Nanobody mutants at a helical, largely nonpolar site on an Fe-S oxidoreductase

The site considered here poses a mixed chemical problem. Helices of the target present a surface rich in aliphatic and aromatic side chains, which favors a binder that can bury nonpolar groups. The same surface carries tyrosine hydroxyls, a lysine and exposed loop backbone, all of which need polar or charged partners. The target is an Fe-S oxidoreductase from Nitrospirota, and the binder is a nanobody that meets it with its three CDR loops and a little framework. All structures and effects below were computed, and none was checked by experiment. Residues are numbered sequentially along each chain. Each mutant was built on the baseline, meaning the best design up to that point.

Target sequence: MLLDGYAVIDTGIDVAMRREEKQRGSTIACRQGCDVCCRQKDIPVYPHELVGIYWYASEQLGSGIREVVKQQLAGRQLGSPCPFLVDHACAIHPLRPASCRQFNVFTTPCAEGEDPYYSRRQDVLEPLEDYLDRAFAGVLTFYGVKDKADQARAVRTIRRQMLNLQSYDWSKLLAVMERPAAEHSVT
Starting nanobody, the first baseline: QVQLVESGGGLVQAGGSLRLSCAASGLLFAFSAVGWFRQAPGKEREFVAAINPLGKTDYADSVKGRFTISRDNSKNTQYLQMNSLKPEDTAVYYCAATDVFAGRRPSEYDYWGQGTQVTVSS

Here is the predicted structure of the unmutated complex.
């Protein structure tokens, strides 16, 4: 399942964090409620992750949050925050992309408008890429792609086809969310 | 380069069965919505069936209970099992695909096969 892949990614993040915290003598500054990264112009997302986002946004959101997300999708303009940012939190938190999970900053929380990847790269966690590849292979197994060579090729394709969540055309998702729930045709 | 190739069409008597296949290459098939459309002479291309990456299916009312769409992600192939065929099922059948999500409108699908003829005689 996609959630099993995220558990592998989260494990790799924990390992990397513990190693770097010890080496640096400082701690991760990111905490619940921080939303600076959700306001970035570029938010990487992989093609398979869109499946989880579509499912969760269309079928799992509570009615109030669902309406806010619909409004944010419909009103998007250049420079808009992530359409899934609601009240300083990710509305799709269980399904947030690998990039959002892996981006962590040491020492000082992100300042408003800051992208630490460019302003202080040395404070940004170095994720363990092997865990990302293992997570992608595991997702492919769940979807029935079990041959290792086929998985390796597909993982390379997934990485090459990385998208930007902020510039992605969400019009199809909005159309699904505007349908009555009983008539959803998710294809 | 994305390619979709249909096979399995042909001539069959009313009440018979056919199984169409659509082999895909050049796309992340497991994470694609895939489906079938058909076009009879003088008519518009119409939705037949679709299956999303999560395995949820949708069928046109005219084929419900007679047609079954399925997918085998290990072979990058989708199938349309057509049972209890009727002369009005006669058409060119097109395989279609797009990323993640699609409804019933042809404009929602990015990739198309060249089509395979299905002819149902009375």
């Amino acid at each position: 399942m996609l959630l099993d892949g995220y558990a592998v990614i989260d494990t790799g993040i924990d390992v990397a964090m513990r190693r770097e915290e010890k080496q640096r003598g400082s701690t991760i500054a990111c905490r619940q409620g921080c939303d600076v990264c959700c306001r970035q112009k570029d938010i990487p997302v992989y093609p398979h992750e869109l499946v989880g986002i579509y499912w969760y946004a269309s079928e799992q959101l509570g009615s109030g949050i669902r309406e806010v997300v619909k409004q944010q999708l419909a009103g998007r303009q250049l420079g808009s925050p992530c359409p899934f940012l609601v009240d300083h939190a990710c509305a799709i938190h269980p399904l947030r992309p690998a990039s959002c999970r892996q981006f962590n900053v040491f020492t000082t929380p992100c300042a408003e408008g800051e992208d630490p990847y460019y302003s202080r790269r040395q404070d940004v966690l170095e994720p363990l890429e092997d865990y990302l590849d293992r997570a992608f292979a595991g997702v492919l197994t769940f979807y029935g792609v079990k041959d290792k060579a086929d998985q390796a090729r597909a993982v390379r394709t997934i990485r090459r086809q990385m998208l930007n969540l902020q510039s992605y055309d969400w019009s199809k998702l909005l159309a699904v969310m505007e349908r009555p729930a009983a008539e959803h045709s998710v294809t | 380069q994305v390619q979709l190739v249909e096979s399995g069409g042909g001539l069959v008597q009313a009440g018979g069965s056919l199984r169409l296949s659509c082999a895909a290459s050049g796309l992340l098939f497991a994470f694609s919505a895939v489906g079938w459309f058909r076009q009879a002479p003088g008519k518009e291309r119409e939705f037949v069936a679709a299956i999303n990456p999560l395995g949820k299916t949708d069928y046109a009312d005219s084929v419900k209970g007679r047609f079954t769409i399925s997918r085998d992600n290990s072979k990058n192939t989708q199938y349309l099992q057509m049972n209890s065929l009727k002369p009005e099922d006669t058409a060119v059948y097109y395989c279609a695909a797009t990323d993640v999500f699609a409804g019933r409108r042809p404009s929602e699908y990015d990739y198309w096969g060249q089509g395979t003829q299905v002819t149902v005689s009375s």

The T98Q/V100L mutant, with both mutations in CDR3, was predicted to be neutral, and the baseline was kept. Q98 preserved the hydrogen bond that T98 made to target K172, and L100 covered the same L50, V51 and Y54 as V100. Both replacements kept the character of the original side chain, which probably explains the small effect.

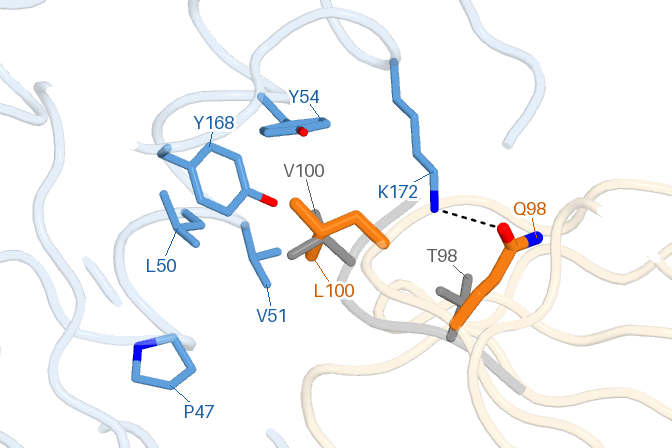
Close-up of T98Q/V100L, with old side chains in gray, new ones in orange, and target residues including L50, V51, Y54 and K172 in blue. These views use one predicted model apiece and draw its polar contacts as dashes; the description keeps to bonds found in a majority of the models.

The F101T/A102G mutant, also in CDR3, was predicted to be beneficial and became the baseline. F101 had lain against target Y54 and V176; T101 kept only Y54, along with the hydrogen bond from its backbone to K172. A102 had made backbone hydrogen bonds to T187, whereas G102 only grazed V186 and T187. Contacts were lost overall, so they do not explain the gain.

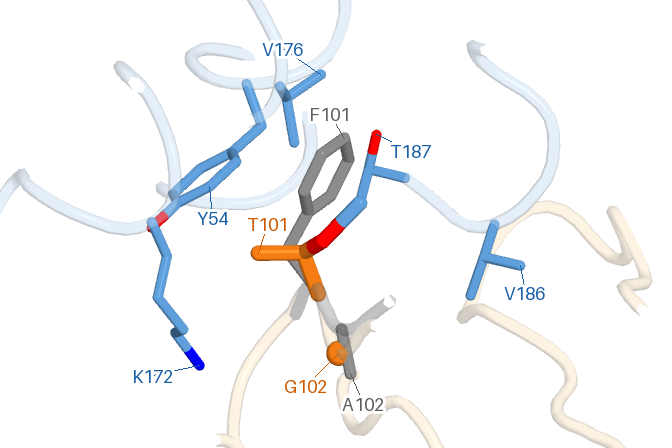
Close-up of F101T/A102G, with target residues Y54, K172, V176, V186 and T187.

The L28D/D58A mutant was computed to be strongly unfavorable, and the baseline stayed. In CDR1, L28 had rested on target P47, T157 and I158; D58 in CDR2 had no steady contact. The model gave no reliable pose for the mutant, so its new contacts cannot be read. A negative charge placed against a largely nonpolar patch is a likely cause, though D58A was not tested apart.

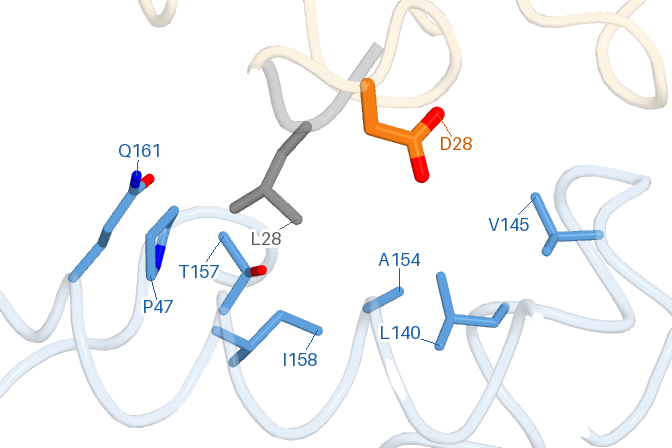
Close-up of L28D, laid onto the baseline's pose, with target residues including P47, A154, T157 and I158.

With P53V/L54F, both in CDR2, the modelled interface improved, and the mutant became the baseline. V53 stayed on target V51, as P53 had. L54 had touched V51, W55 and Y143; F54 held V51 and W55 and reached V186 instead of Y143. The larger aromatic ring may suit this nonpolar pocket better, although the salt bridge from D99 to K172 was lost and the two mutations were not separated.

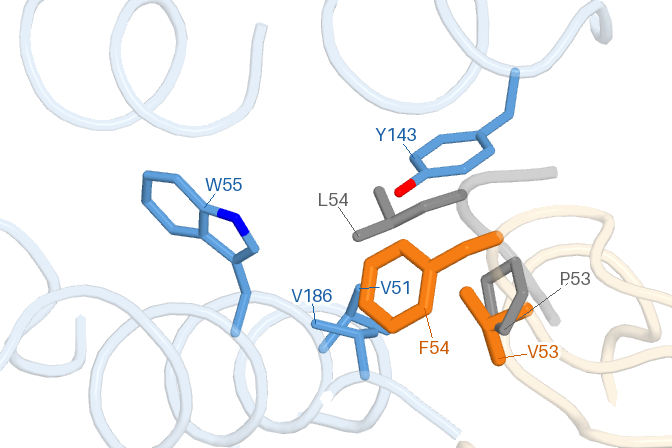
Close-up of P53V/L54F, with target residues V51, W55, Y143 and V186.

The V53P/T98D mutant was much less likely to bind, by the model, and was not carried forward. V53 had covered target V51, and T98 had hydrogen-bonded to K172. No dependable pose was obtained. An acidic residue near a lysine should be tolerable on charge alone, so the contacts leave this result unexplained, and neither mutation can be singled out.

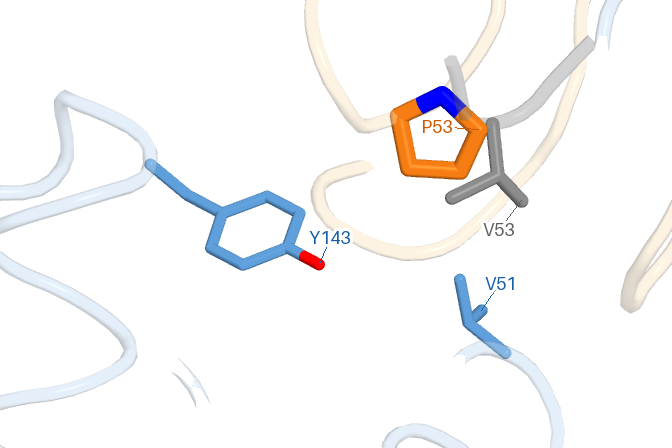
Close-up of V53P, with target residues V51 and Y143.

F54G/V100L was predicted to be severely deleterious, leaving the baseline in place. F54 had filled the space between target V51, W55 and V186, while G54 merely brushed T187. L100 kept L50 and Y54 and exchanged V51 for Y168. The loss of the aromatic side chain is the likelier reason, since V100L had been neutral alongside T98Q.

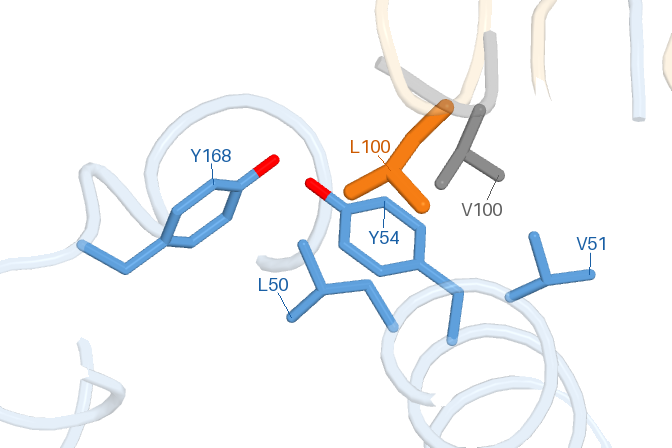
Close-up of V100L, with target residues L50, V51, Y54 and Y168.

F54L/T98D was predicted to diminish binding greatly, and the baseline was retained. L54 had no steady contact, where F54 had met target V51, W55 and V186. D98 formed a salt bridge with K172, but the neighboring D99 lost its backbone hydrogen bond to the same lysine. The smaller, non-aromatic leucine probably left the pocket underfilled, and the new salt bridge did not make up for whatever was lost.

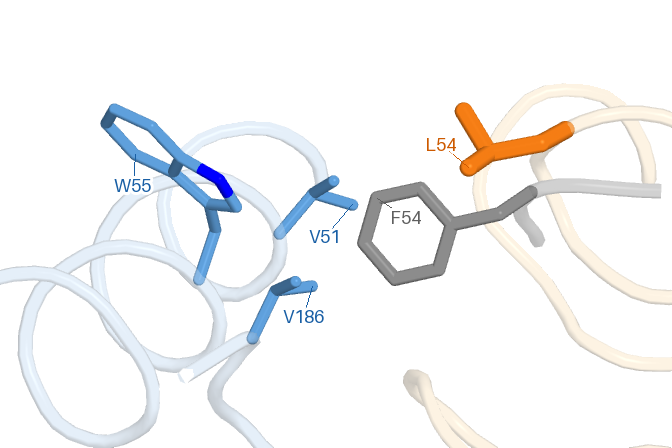
Close-up of F54L, with target residues V51, W55 and V186.

The A30R/D99S mutant was computed to be highly unfavorable and was set aside. In CDR1, A30 had sat against target Y143; in CDR3, D99 had contacted L50 and Y168 and hydrogen-bonded to Y168 and, through its backbone, K172. The mutant adopted a different pose, with R30 bound to Q40 and D115 and S99 to the backbone of R159. A bulky charge at 30 may not fit beside Y143, but loss of the acid at 99 could equally have contributed.

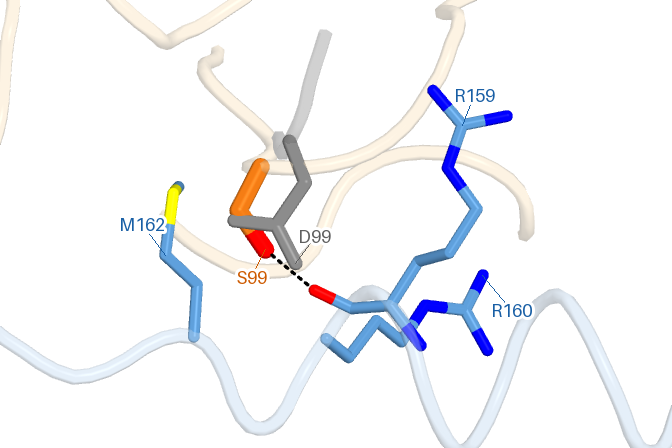
Close-up of D99S, with the baseline binder laid onto the mutant's pose and target residues R159, R160 and M162.

A30V/V100L was more likely to bind, by the model, and became the baseline. V30 stayed on target Y143. L100 held V51 and Y54 and took up Y168 in place of L50. Elsewhere, F54 also reached Y54, the framework S74 side chain hydrogen-bonded to the backbone of G144, and the salt bridge between D99 and K172 returned. Slightly larger aliphatic side chains may cover this nonpolar surface better; the share of each is unknown.

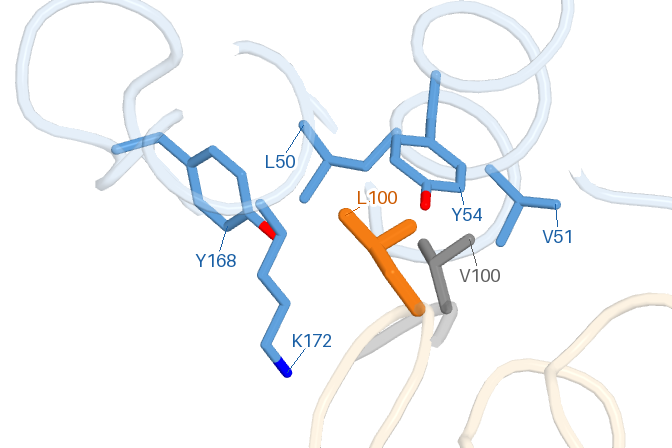
Close-up of V100L, with target residues L50, V51, Y54, Y168 and K172.

For F54G/K56F, both in CDR2, the modelled interface deteriorated sharply, and the baseline was unchanged. F54 had touched target V51, Y54, W55, V186 and T187, and K56 had only skimmed S185, V186 and T187. The mutant had no trustworthy pose. Removing the aromatic ring from a nonpolar pocket is the simplest explanation, with K56F a possible contributor.

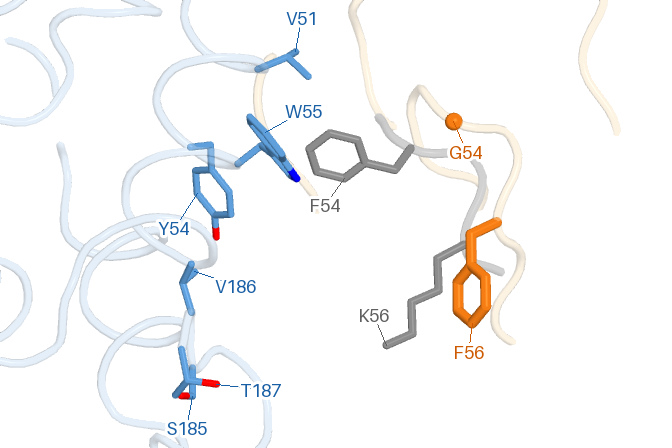
Close-up of F54G/K56F, with target residues including V51, Y54, W55, V186 and T187.

The L28G/E108Q mutant was predicted to be strongly deleterious and was not adopted. L28 had lain on target A154, T157 and I158, while E108 in CDR3 made slight contact with K172. Again no firm pose emerged. Glycine has no side chain with which to cover the nonpolar patch, which may account for much of the loss, though E108Q was not isolated.

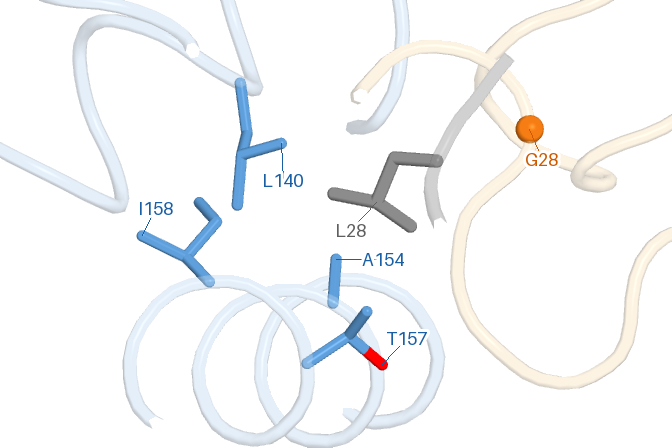
Close-up of L28G, laid onto the baseline's pose, with target residues L140, A154, T157 and I158.

F31V/N52I was far less likely to bind, by the model, so the baseline stood. In CDR1, F31 had spanned target P47, H48, V139, L140, Y143 and I158; in CDR2, the N52 side chain had hydrogen-bonded to the backbone of V186. The mutant's pose was too uncertain to interpret. Valine is smaller than phenylalanine and isoleucine cannot form that hydrogen bond, so either mutation could be responsible.

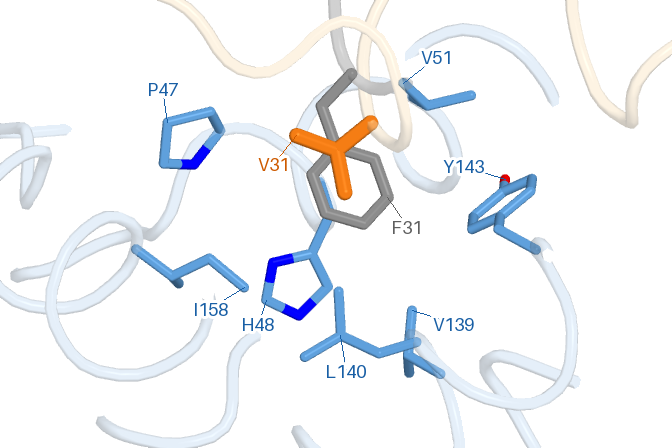
Close-up of F31V, with target residues including P47, H48, V139, L140, Y143 and I158.

F54L/T101F was computed to be very unfavorable, and the baseline was kept. L54 lost all steady contact with the target. F101 met Y54 and K172 and retained its backbone hydrogen bond to K172, and L100 gained L50, but N52 lost its hydrogen bond to the V186 backbone. The extra contacts in CDR3 evidently did not offset the loss in CDR2, where leucine offers less bulk than phenylalanine.

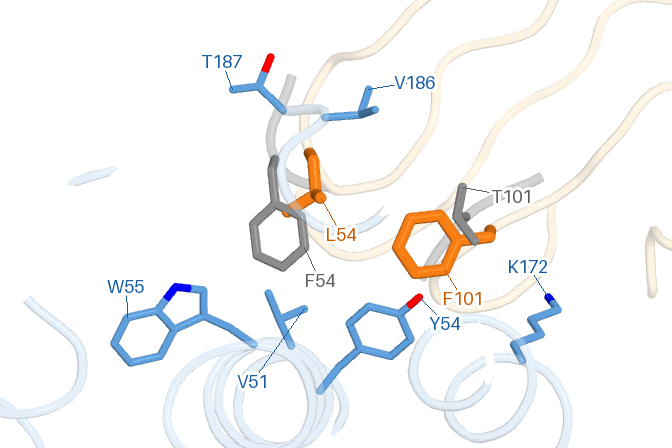
Close-up of F54L/T101F, with target residues including V51, Y54, W55, K172 and V186.

K56F/E108A was predicted to reduce binding substantially and was not carried forward. Both residues had sat at the margin, K56 near target S185, V186 and T187 and E108 near K172, with only light contact. No pose could be relied on, and such slight contacts do not explain so large an effect.

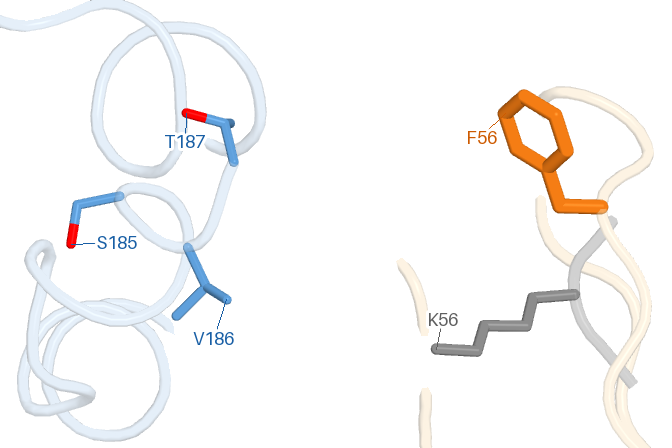
Close-up of K56F, with target residues S185, V186 and T187.

The L27S/D99M mutant was predicted to be markedly deleterious, and the baseline remained. L27 in CDR1 had been only loosely in touch with target T157 and Q161, whereas D99 had bonded to Y168 and formed a salt bridge with K172. The mutant lacked a confident placement. Methionine carries no charge to pair with the lysine, a plausible cause, although L27S was changed at the same time.

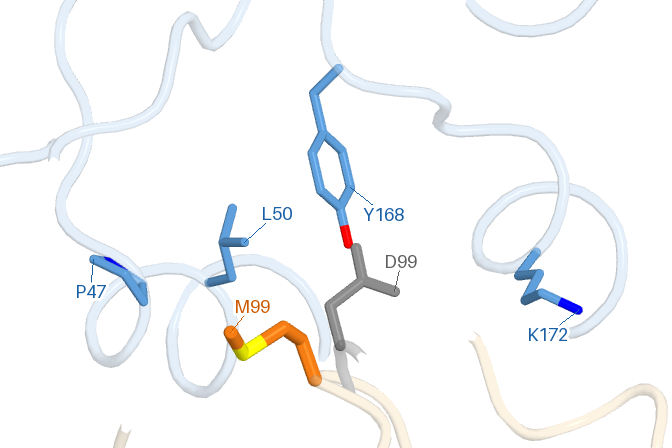
Close-up of D99M, with target residues P47, L50, Y168 and K172.

With L27F/F54I, the modelled interface deteriorated badly, and the baseline was not replaced. F54 had contacted target V51, Y54, W55, V186 and T187; L27 had made only loose contact with T157 and Q161. The pose could not be resolved. Isoleucine is nonpolar but lacks the aromatic ring, which may matter here, while the effect of L27F is unknown.

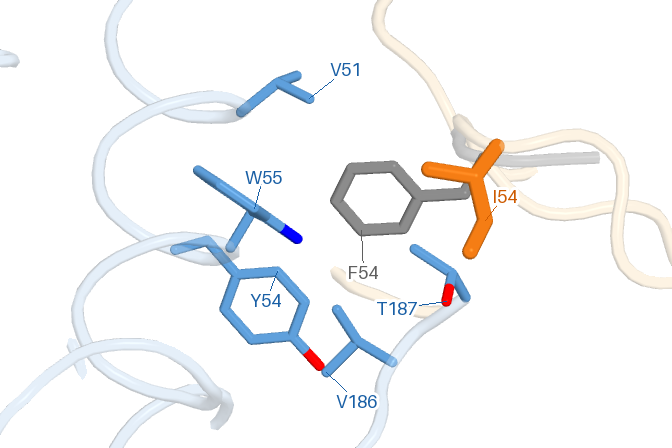
Close-up of F54I, laid onto the baseline's pose, with target residues V51, Y54, W55, V186 and T187.

The best design overall was the A30V/V100L mutant, which also carried F101T/A102G and P53V/L54F. It was predicted to be far better than the starting nanobody.

Final nanobody: QVQLVESGGGLVQAGGSLRLSCAASGLLFVFSAVGWFRQAPGKEREFVAAINVFGKTDYADSVKGRFTISRDNSKNTQYLQMNSLKPEDTAVYYCAATDLTGGRRPSEYDYWGQGTQVTVSS

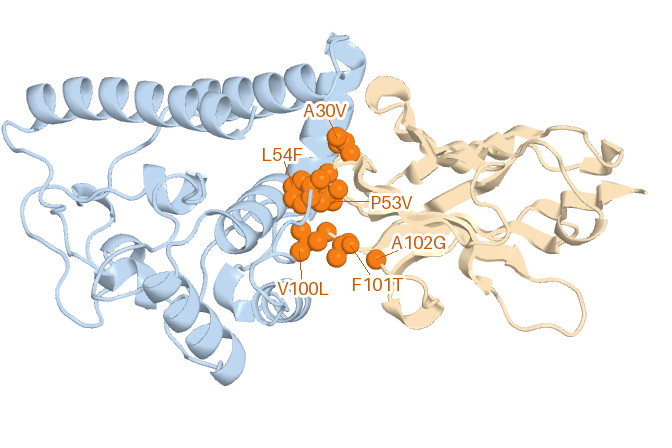
The whole final complex, with the target in pale blue, the binder in pale orange, and the side chains that differ from the start as orange spheres.

Taken together, the predictions favor a binder that covers the target's nonpolar helices with CDR1 and CDR2 and meets K172 with CDR3. Position 54 had the most consistent record: phenylalanine arrived with a gain, and every mutant replacing it with glycine, leucine or isoleucine was much worse, though always with a second mutation present. Leucine was workable there in the starting design, so the preference may depend on context. L28 and F31 appear to need nonpolar bulk, aromatic at 31; aspartate or glycine at 28 and valine at 31 are best avoided. A small aliphatic residue suits position 30, where arginine accompanied a changed pose. Valine at 53 is favored over a return to proline, with less certainty.

At K172, the predictions favor keeping D99 acidic, as serine and methionine both accompanied large losses. Position 98 seems to want a neutral polar side chain: threonine and glutamine were equivalent, while aspartate failed twice in company. Position 100 accepts valine or leucine. T101 keeps its backbone hydrogen bond without needing a large side chain, and N52 is worth retaining for its bond to the V186 backbone. Phenylalanine at 56 and changes at 27 or 108 are also best avoided for now, but their own effects were never separated from those of their partners.